User: The target is an acyl-CoA thioesterase from Alphaproteobacteria, possibly a single domain of it: MQDVAADRQTDRADVTERADLVLPGQANHYGTLFAGQALSLMASAAFTAASRHARHDMVLTGVDTLRLDAPVPVGSLFVTQARLQRRGRSSVTIAVTGICENPRSGHRTQVAQGQFRLVAVDPDGRPQPITDRSSADENP

The starting design is a 70-residue minibinder: SAEEQIRLIAAFAASRGPDSEIFRLLVSEFFEMHGASEELLEAFVRAVASELGISEEEARRIVEKYLRRS

Folding the sequences together gives this model.
């Protein structure tokens, strides 16, 4: 068990990760994370990734391709991994993977996936181009 | 918050339609988590109607189809 995480570093350059312990107040009567709570945590991860990429205020405009493949029991970690999937002129699409992690063993199983569409906005809430970094970064 | 979850669930319904098993789960568990008050039901119905571009009567029938499972 000497060579654990060294090979993963370069593959995670644009991944935003957050881990949340599943508490009883977040769980349904089966003792597993409410689906709406999981969706909210994934949306929060998407906002974080979009904001870091664009450095603008962002507004969620859509949720697409949502999958909830397996329950996440109380006492597990729900880990969200968000990455930029697509960039348009004023918009981004963020892919979010939901993971159930056993906090004792560290074993991970993918249990959710979703795509979130966000738009960069000005202080008045109007869409604006993502162009503050470089004039060469344009929507094809 | 309950309001944010309503908006997310309605946005999902708009992209995939309201007949998926995931939509059923989201609706039933929303009301299990937050309670099935008339105020929350009306807010949910309005959001679904707005996102799907349908009448509130049709949206209510869709939402209420799954309400009794919570």
């Amino acid at each position: 068990m000497q060579d654990v995480a060294a090979d993963r570093q370069t593959d995670r350059a644009d991944v935003t990760e957050r881990a949340d312990l599943v508490l009883p107040g977040q769980a349904n009567h089966y003792g597993t994370l409410f689906a709406g709570q999981a969706l909210s945590l994934m949306a929060s991860a998407a906002f974080t990734a979009a904001s870091r990429h664009a450095r603008h205020d962002m507004v969620l405009t859509g949720v697409d391709t949502l999958r909830l493949d397996a329950p996440v029991p109380v006492g597990s970690l729900f880990v969200t991994q968000a990455r930029l999937q697509r960039r348009g002129r004023s918009s981004v699409t963020i892919a979010v993977t939901g993971i159930c992690e056993n906090p004792r063993s560290g074993h991970r199983t993918q249990v959710a996936q979703g795509q979130f569409r966000l738009v960069a906005v000005d202080p008045d809430g109007r869409p604006q181009p993502i162009t503050d970094r470089s004039s060469a970064d344009e929507n094809p | 918050s309950a309001e944010e979850q309503i908006r997310l669930i309605a946005a999902f319904a708009a992209s995939r339609g309201p007949d998926s098993e995931i939509f059923r789960l989201l609706v039933s568990e929303f009301f299990e988590m937050h309670g099935a008050s008339e105020e929350l039901l009306e807010a949910f119905v309005r959001a679904v109607a707005s996102e799907l571009g349908i009448s509130e009567e049709e949206a209510r029938r869709i939402v209420e189809k799954y309400l009794r499972r919570s």

Where do they meet?

Reply: The binder's first helix lies against target Leu39, Ser40, Ala43 and the stretch from Leu60 to Leu66. Its second helix reaches target Asn28, His29, Phe34 and Ala35, as well as Leu66. All structures and binding effects here are computed, not measured. Each trial mutates the incumbent, the best binder so far, and is judged against it.

User: What happens with Leu8 to Phe and Arg16 to Glu?

Reply: The pair is predicted to weaken binding greatly, leaving no reliable placement. Binder Leu8 nestles among target Leu39, Ser40, Ala43 and Leu60, where a ring may not fit. Glu16 could also be repelled by target Asp64, which Arg16 only grazes.

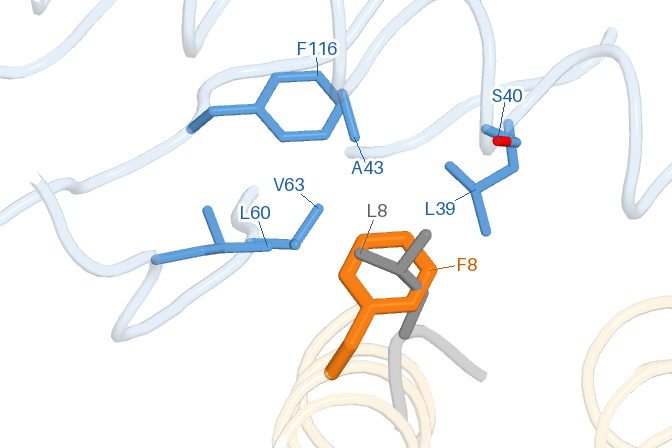
Leu8 to Phe is shown near target Leu39, Ser40, Ala43 and Leu60, with the old side chain gray, the new one orange and target residues blue. Throughout, dashed lines are the polar contacts of just the one model drawn; a bond that most other predictions lack is treated as absent in the text.

User: And Ser15 to Lys with Met33 to Gln?

Reply: They are predicted to boost binding, and this becomes the incumbent. Gln33 keeps methionine's contact with target Phe34 and adds a hydrogen bond to target Gln37, which binder Gln5 gives up. Lys15 loses serine's hydrogen bond to the target's Val63 backbone but stays against Asp64. That acid may suit lysine, though the target's positive Arg117 is also close. Either mutation could supply the gain.

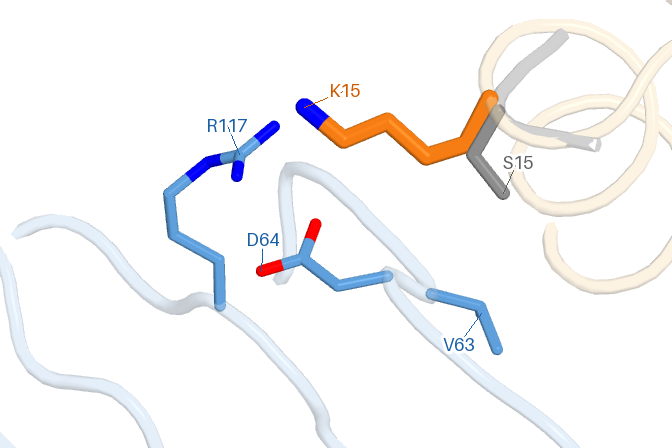
Ser15 to Lys is shown with target Val63, Asp64 and Arg117.

User: What about Phe12 to Tyr and Lys15 to Gln?

Reply: These are predicted to be neutral, so the incumbent stays. Tyr12 covers target Val63 and Leu66 as phenylalanine does. Gln15 still touches target Asp64, and removing the charge may trade attraction there for less repulsion from Arg117.

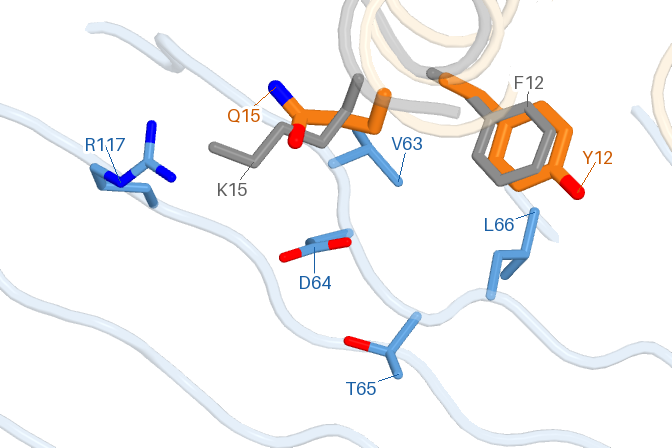
Lys15 to Gln and Phe12 to Tyr appear with target Val63, Asp64, Leu66 and Arg117.

User: Lys15 to Tyr and Ile22 to Phe?

Reply: Binding is predicted to diminish sharply, with no dependable docking. Aromatic rings replace a flexible chain beside target Asp64 and a compact one against target Leu66. Either could crowd the interface.

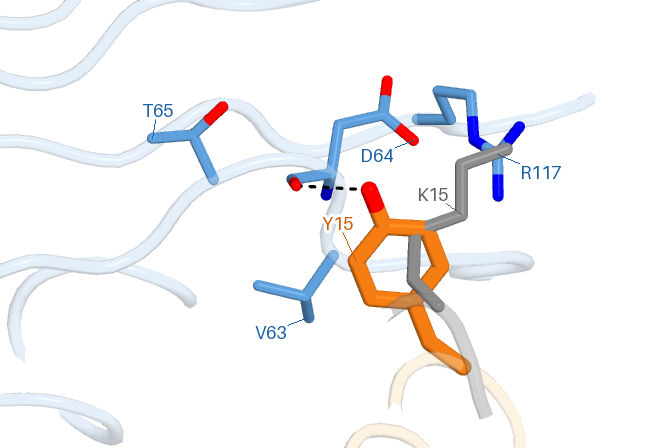
Lys15 to Tyr is drawn beside target Val63, Asp64, Thr65 and Arg117.

User: How do Leu26 to Ile and Arg69 to Ile fare?

Reply: They are predicted to be highly deleterious, and the binder finds no convincing position. Leu26 rests against target Ala35 and Leu39, and isoleucine's branch nearer the backbone may spoil that fit. Arg69, in a binder loop, has no lasting target contact, so contacts cannot explain any part it plays.

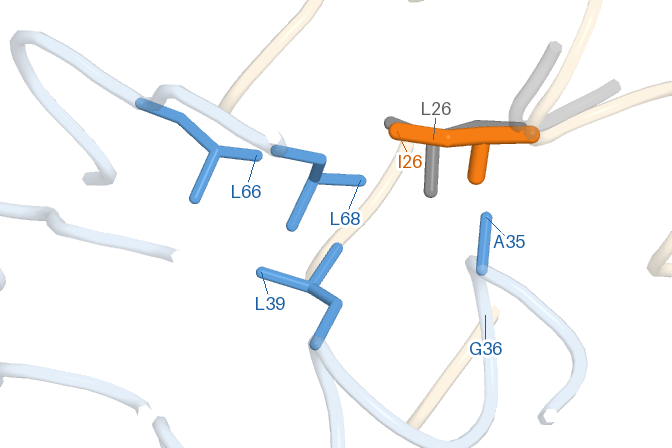
Leu26 to Ile is shown near target Ala35, Gly36 and Leu39.

User: Suppose Glu29 and Glu32 both go to Gln.

Reply: That is predicted to weaken binding. Gln29 retains the hydrogen bond to the target's Ala35 backbone but loses the one to Asn28. Glu32 lies against target Asn28, His29 and Phe34 and bonds to the His29 backbone, whereas Gln32 only brushes them. The shapes hardly change, suggesting that this loop prefers carboxylates as hydrogen-bond acceptors.

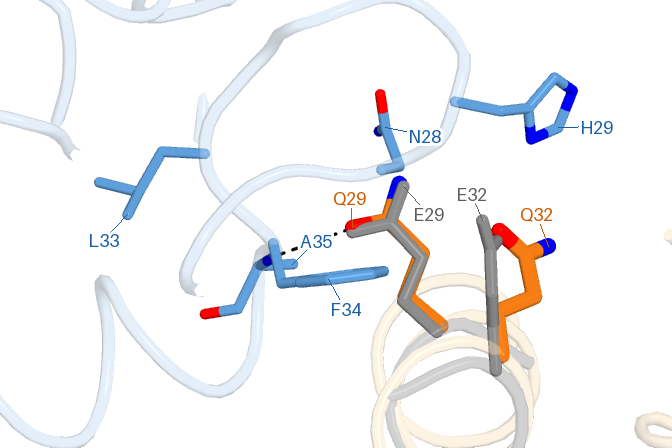
Glu29 to Gln and Glu32 to Gln appear with target Asn28, His29, Phe34 and Ala35.

User: What of Lys15 to Phe with Glu32 to Leu?

Reply: The combination is predicted to diminish binding greatly, and no trustworthy complex emerges. Leucine's side chain cannot make glutamate's hydrogen bond to target His29, while Phe15 would put a nonpolar ring by target Asp64. Both may contribute.

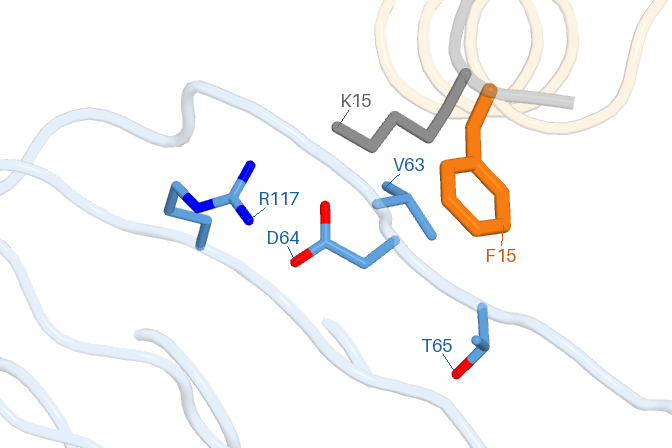
Lys15 to Phe is shown with target Val63, Asp64 and Arg117.

User: Glu32 to Trp and Gln33 to Ile?

Reply: These are predicted to be severely deleterious, leaving the binding mode uncertain. They remove the groups that hydrogen-bond to target His29 and Gln37. Hydrophobic bulk near target Phe34 apparently cannot compensate.

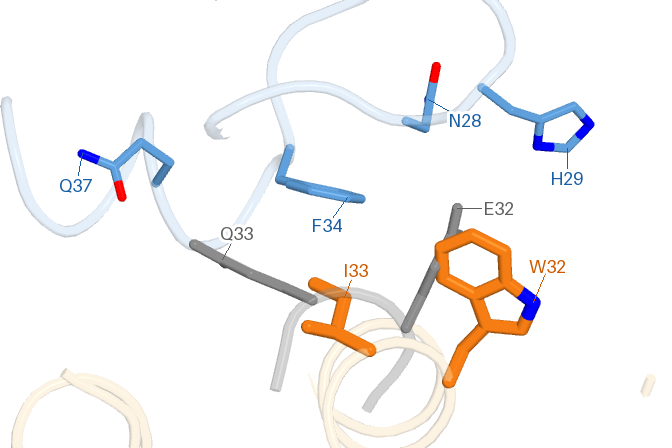
Glu32 to Trp and Gln33 to Ile are drawn with target Asn28, His29, Phe34 and Gln37.

User: And Lys15 to Pro with Gln33 to Asp?

Reply: Binding is predicted to weaken drastically, with no credible placement. Proline lacks a backbone NH and may distort the first helix beside target Asp64. Aspartate may be too short to reach target Gln37 as glutamine does.

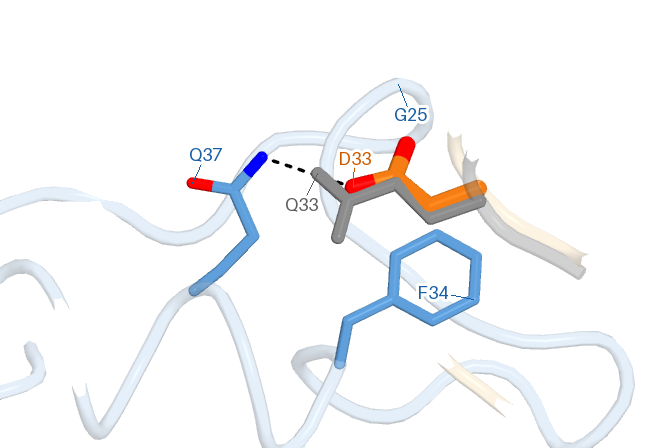
Gln33 to Asp appears with target Gly25, Phe34 and Gln37.

User: What do Glu4 to Gln and Gln33 to Asn do?

Reply: They are predicted to diminish binding. Asn33 still touches target Phe34 but, being one carbon shorter, misses the hydrogen bond to Gln37. That seems the likelier cause, since position 4 loses only a glancing contact with target Ser40.

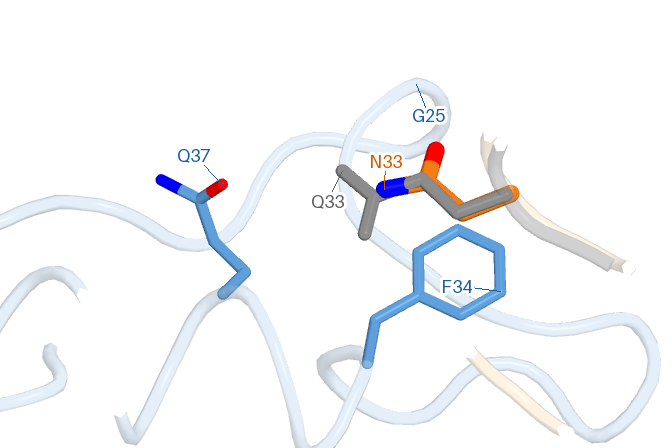
Gln33 to Asn is shown with target Gly25, Phe34 and Gln37.

User: Arg16 to Gln and Ile22 to Leu?

Reply: This pair is predicted to strengthen binding and is carried forward. Arg16 has no stable partner, whereas Gln16 settles against target Thr65. Leu22 keeps isoleucine's contact with target Leu66 and also reaches Leu68, plausibly because it branches farther out. Both extend the hold on this loop, although binder Leu26 loses touch with target Leu39.

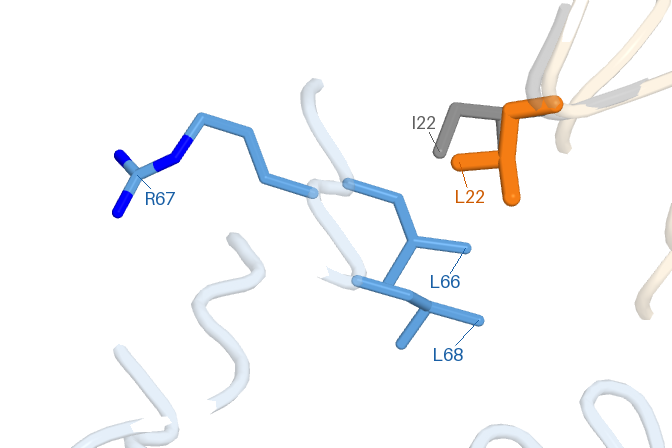
Ile22 to Leu is drawn beside target Leu66, Arg67 and Leu68.

User: How about Phe12 to Val and Leu25 to Gln?

Reply: They are predicted to be beneficial, giving a new incumbent. Val12 still meets target Val63 and Leu66, and Gln25 still meets target Ala35. The contacts change elsewhere: binder Ala11 reaches target Val63, and binder Gln16 touches target Leu66 and hydrogen-bonds to its backbone, while binder Glu29 leaves target Phe34. The smaller valine may let the helix sit closer, but its effect is not separated from Gln25's.

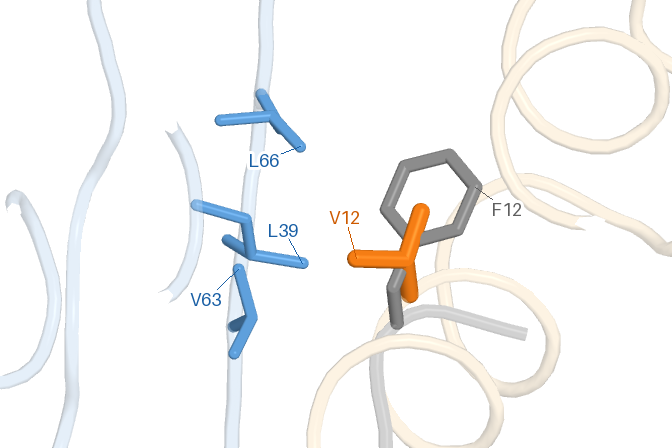
Phe12 to Val is shown with target Leu39, Val63 and Leu66.

User: What follows from Glu4 to Ala and Leu8 to Arg?

Reply: These are predicted to weaken binding substantially. Arg8 gains a hydrogen bond to target Ser40 but loses Ala43, and its charge probably suits this largely nonpolar patch poorly. Ala4 gives up only a faint touch on Ser40. Binder Glu29 gains contacts, but binder Gln5, Val12 and Gln16 lose target Gly36, Leu66 and Thr65, respectively, suggesting that the first helix shifts.

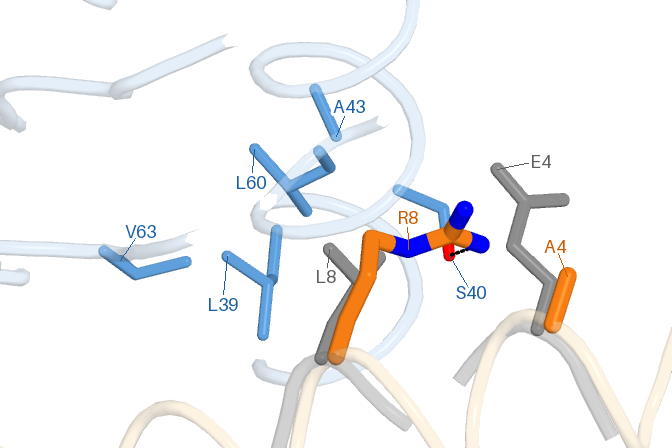
Leu8 to Arg and Glu4 to Ala appear with target Leu39, Ser40, Ala43 and Leu60.

User: Glu4 to Asp and Leu26 to Asn?

Reply: The pair is predicted to be strongly deleterious. Asp4 has no consistent contact, while Asn26 stays against target Ala35 and adds a hydrogen bond to the Gly36 backbone. However, binder Val12 loses target Val63 and Leu66, and binder Gln16 loses target Thr65. Leucine's nonpolar bulk may be needed to seat both helices.

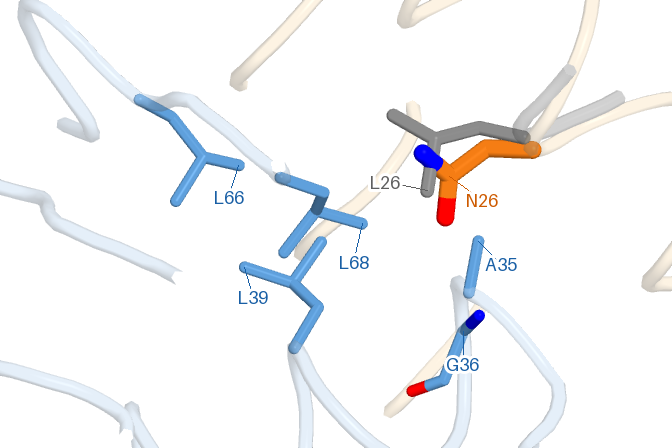
Leu26 to Asn is shown near target Ala35, Gly36 and Leu39.

User: And Leu8 to Ile together with Leu26 to Asn?

Reply: This too is predicted to diminish binding greatly. Of leucine's target partners, Ile8 keeps Leu39 but loses Ser40, Ala43 and Leu60. Asn26 again bonds to the target's Gly36 backbone, and binder Val12 and Gln16 lose the same contacts as before. That repetition implicates Asn26, though neither trial tests it alone.

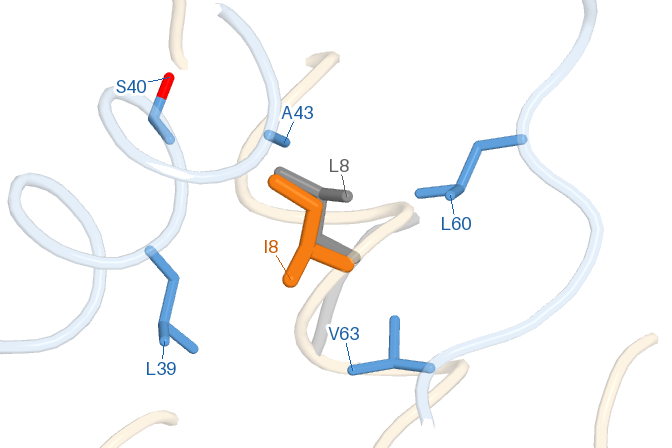
Leu8 to Ile is drawn with target Leu39, Ser40, Ala43 and Leu60.

User: What about Glu29 to Phe and Glu32 to Leu?

Reply: Binding is predicted to weaken severely, and no reliable arrangement remains. Neither side chain can replace the glutamates' hydrogen bonds to target Asn28, His29 and the Ala35 backbone. Those polar groups would probably be covered without partners.

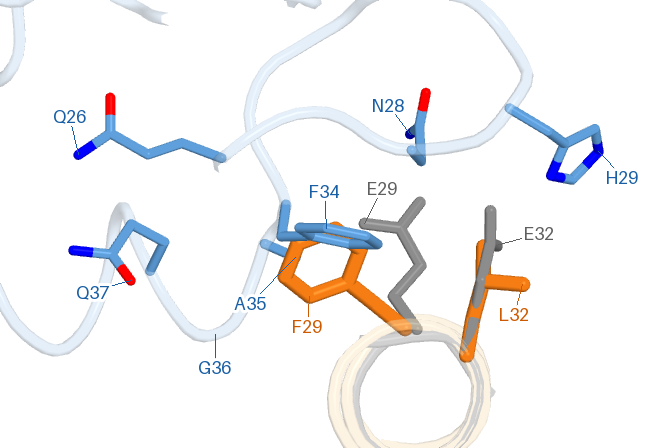
Glu29 to Phe and Glu32 to Leu, overlaid on the earlier design's pose, appear with target Asn28, His29, Phe34 and Ala35.

User: Leu22 to Gln and Glu32 to Asp?

Reply: These are predicted to be deleterious. Gln22 trades nonpolar contact with target Leu66 and Leu68 for contact with Arg67 and a hydrogen bond to the Leu68 backbone. Asp32 keeps the charge but only skims target Phe34 and loses the bonds to His29, so length probably matters too. Binder Glu29 also loses its bond to target Asn28, although binder Leu26 regains target Leu39.

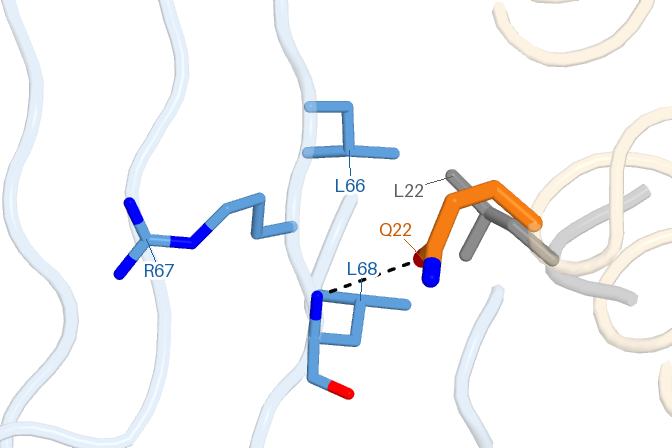
Leu22 to Gln is shown beside target Leu66, Arg67 and Leu68.

User: Which design comes out best?

Reply: The one carrying Phe12 to Val, Ser15 to Lys, Arg16 to Gln, Ile22 to Leu, Leu25 to Gln and Met33 to Gln. It is predicted to bind far better than the start, with a confidently modelled interface: SAEEQIRLIAAVAAKQGPDSELFRQLVSEFFEQHGASEELLEAFVRAVASELGISEEEARRIVEKYLRRS

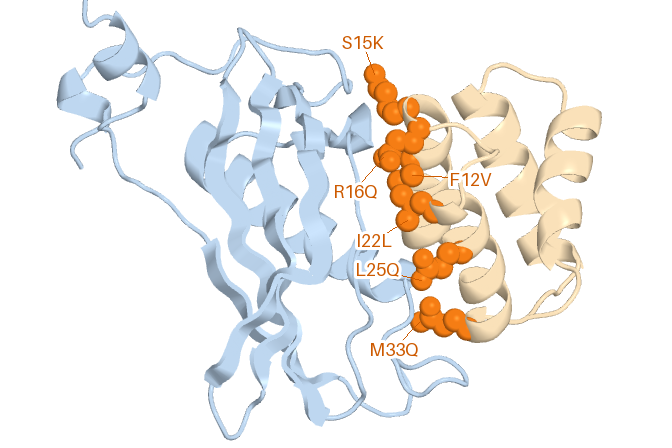
The final complex has the target in pale blue, the binder in pale orange and side chains that differ from the start as orange spheres.

User: So what does this target want from a binder?

Reply: The predictions favor aliphatic side chains of particular shapes on its nonpolar patches: Leu8 among target Leu39, Ser40, Ala43 and Leu60, Leu22 against target Leu66 and Leu68, and Leu26 by target Ala35. Position 12 covers target Val63 and Leu66, where rings are tolerated but the best design uses valine.

Around these, they favor long polar side chains. Binder Glu29 and Glu32 hydrogen-bond to target Asn28, His29 and the Ala35 backbone, Gln33 to target Gln37, and Gln16 to the target's Thr65 and Leu66 backbone. Lysine or glutamine suits position 15, beside target Asp64.

They disfavor shortening the side chains at 32 or 33, removing the acids at 29 and 32, putting aromatics or proline at 15, and replacing the leucines at 8, 22 or 26 with polar residues, even when that adds a hydrogen bond. Isoleucine also looks a poor substitute at 8 and 26. Since every trial pairs two mutations, these preferences for individual positions remain inferences.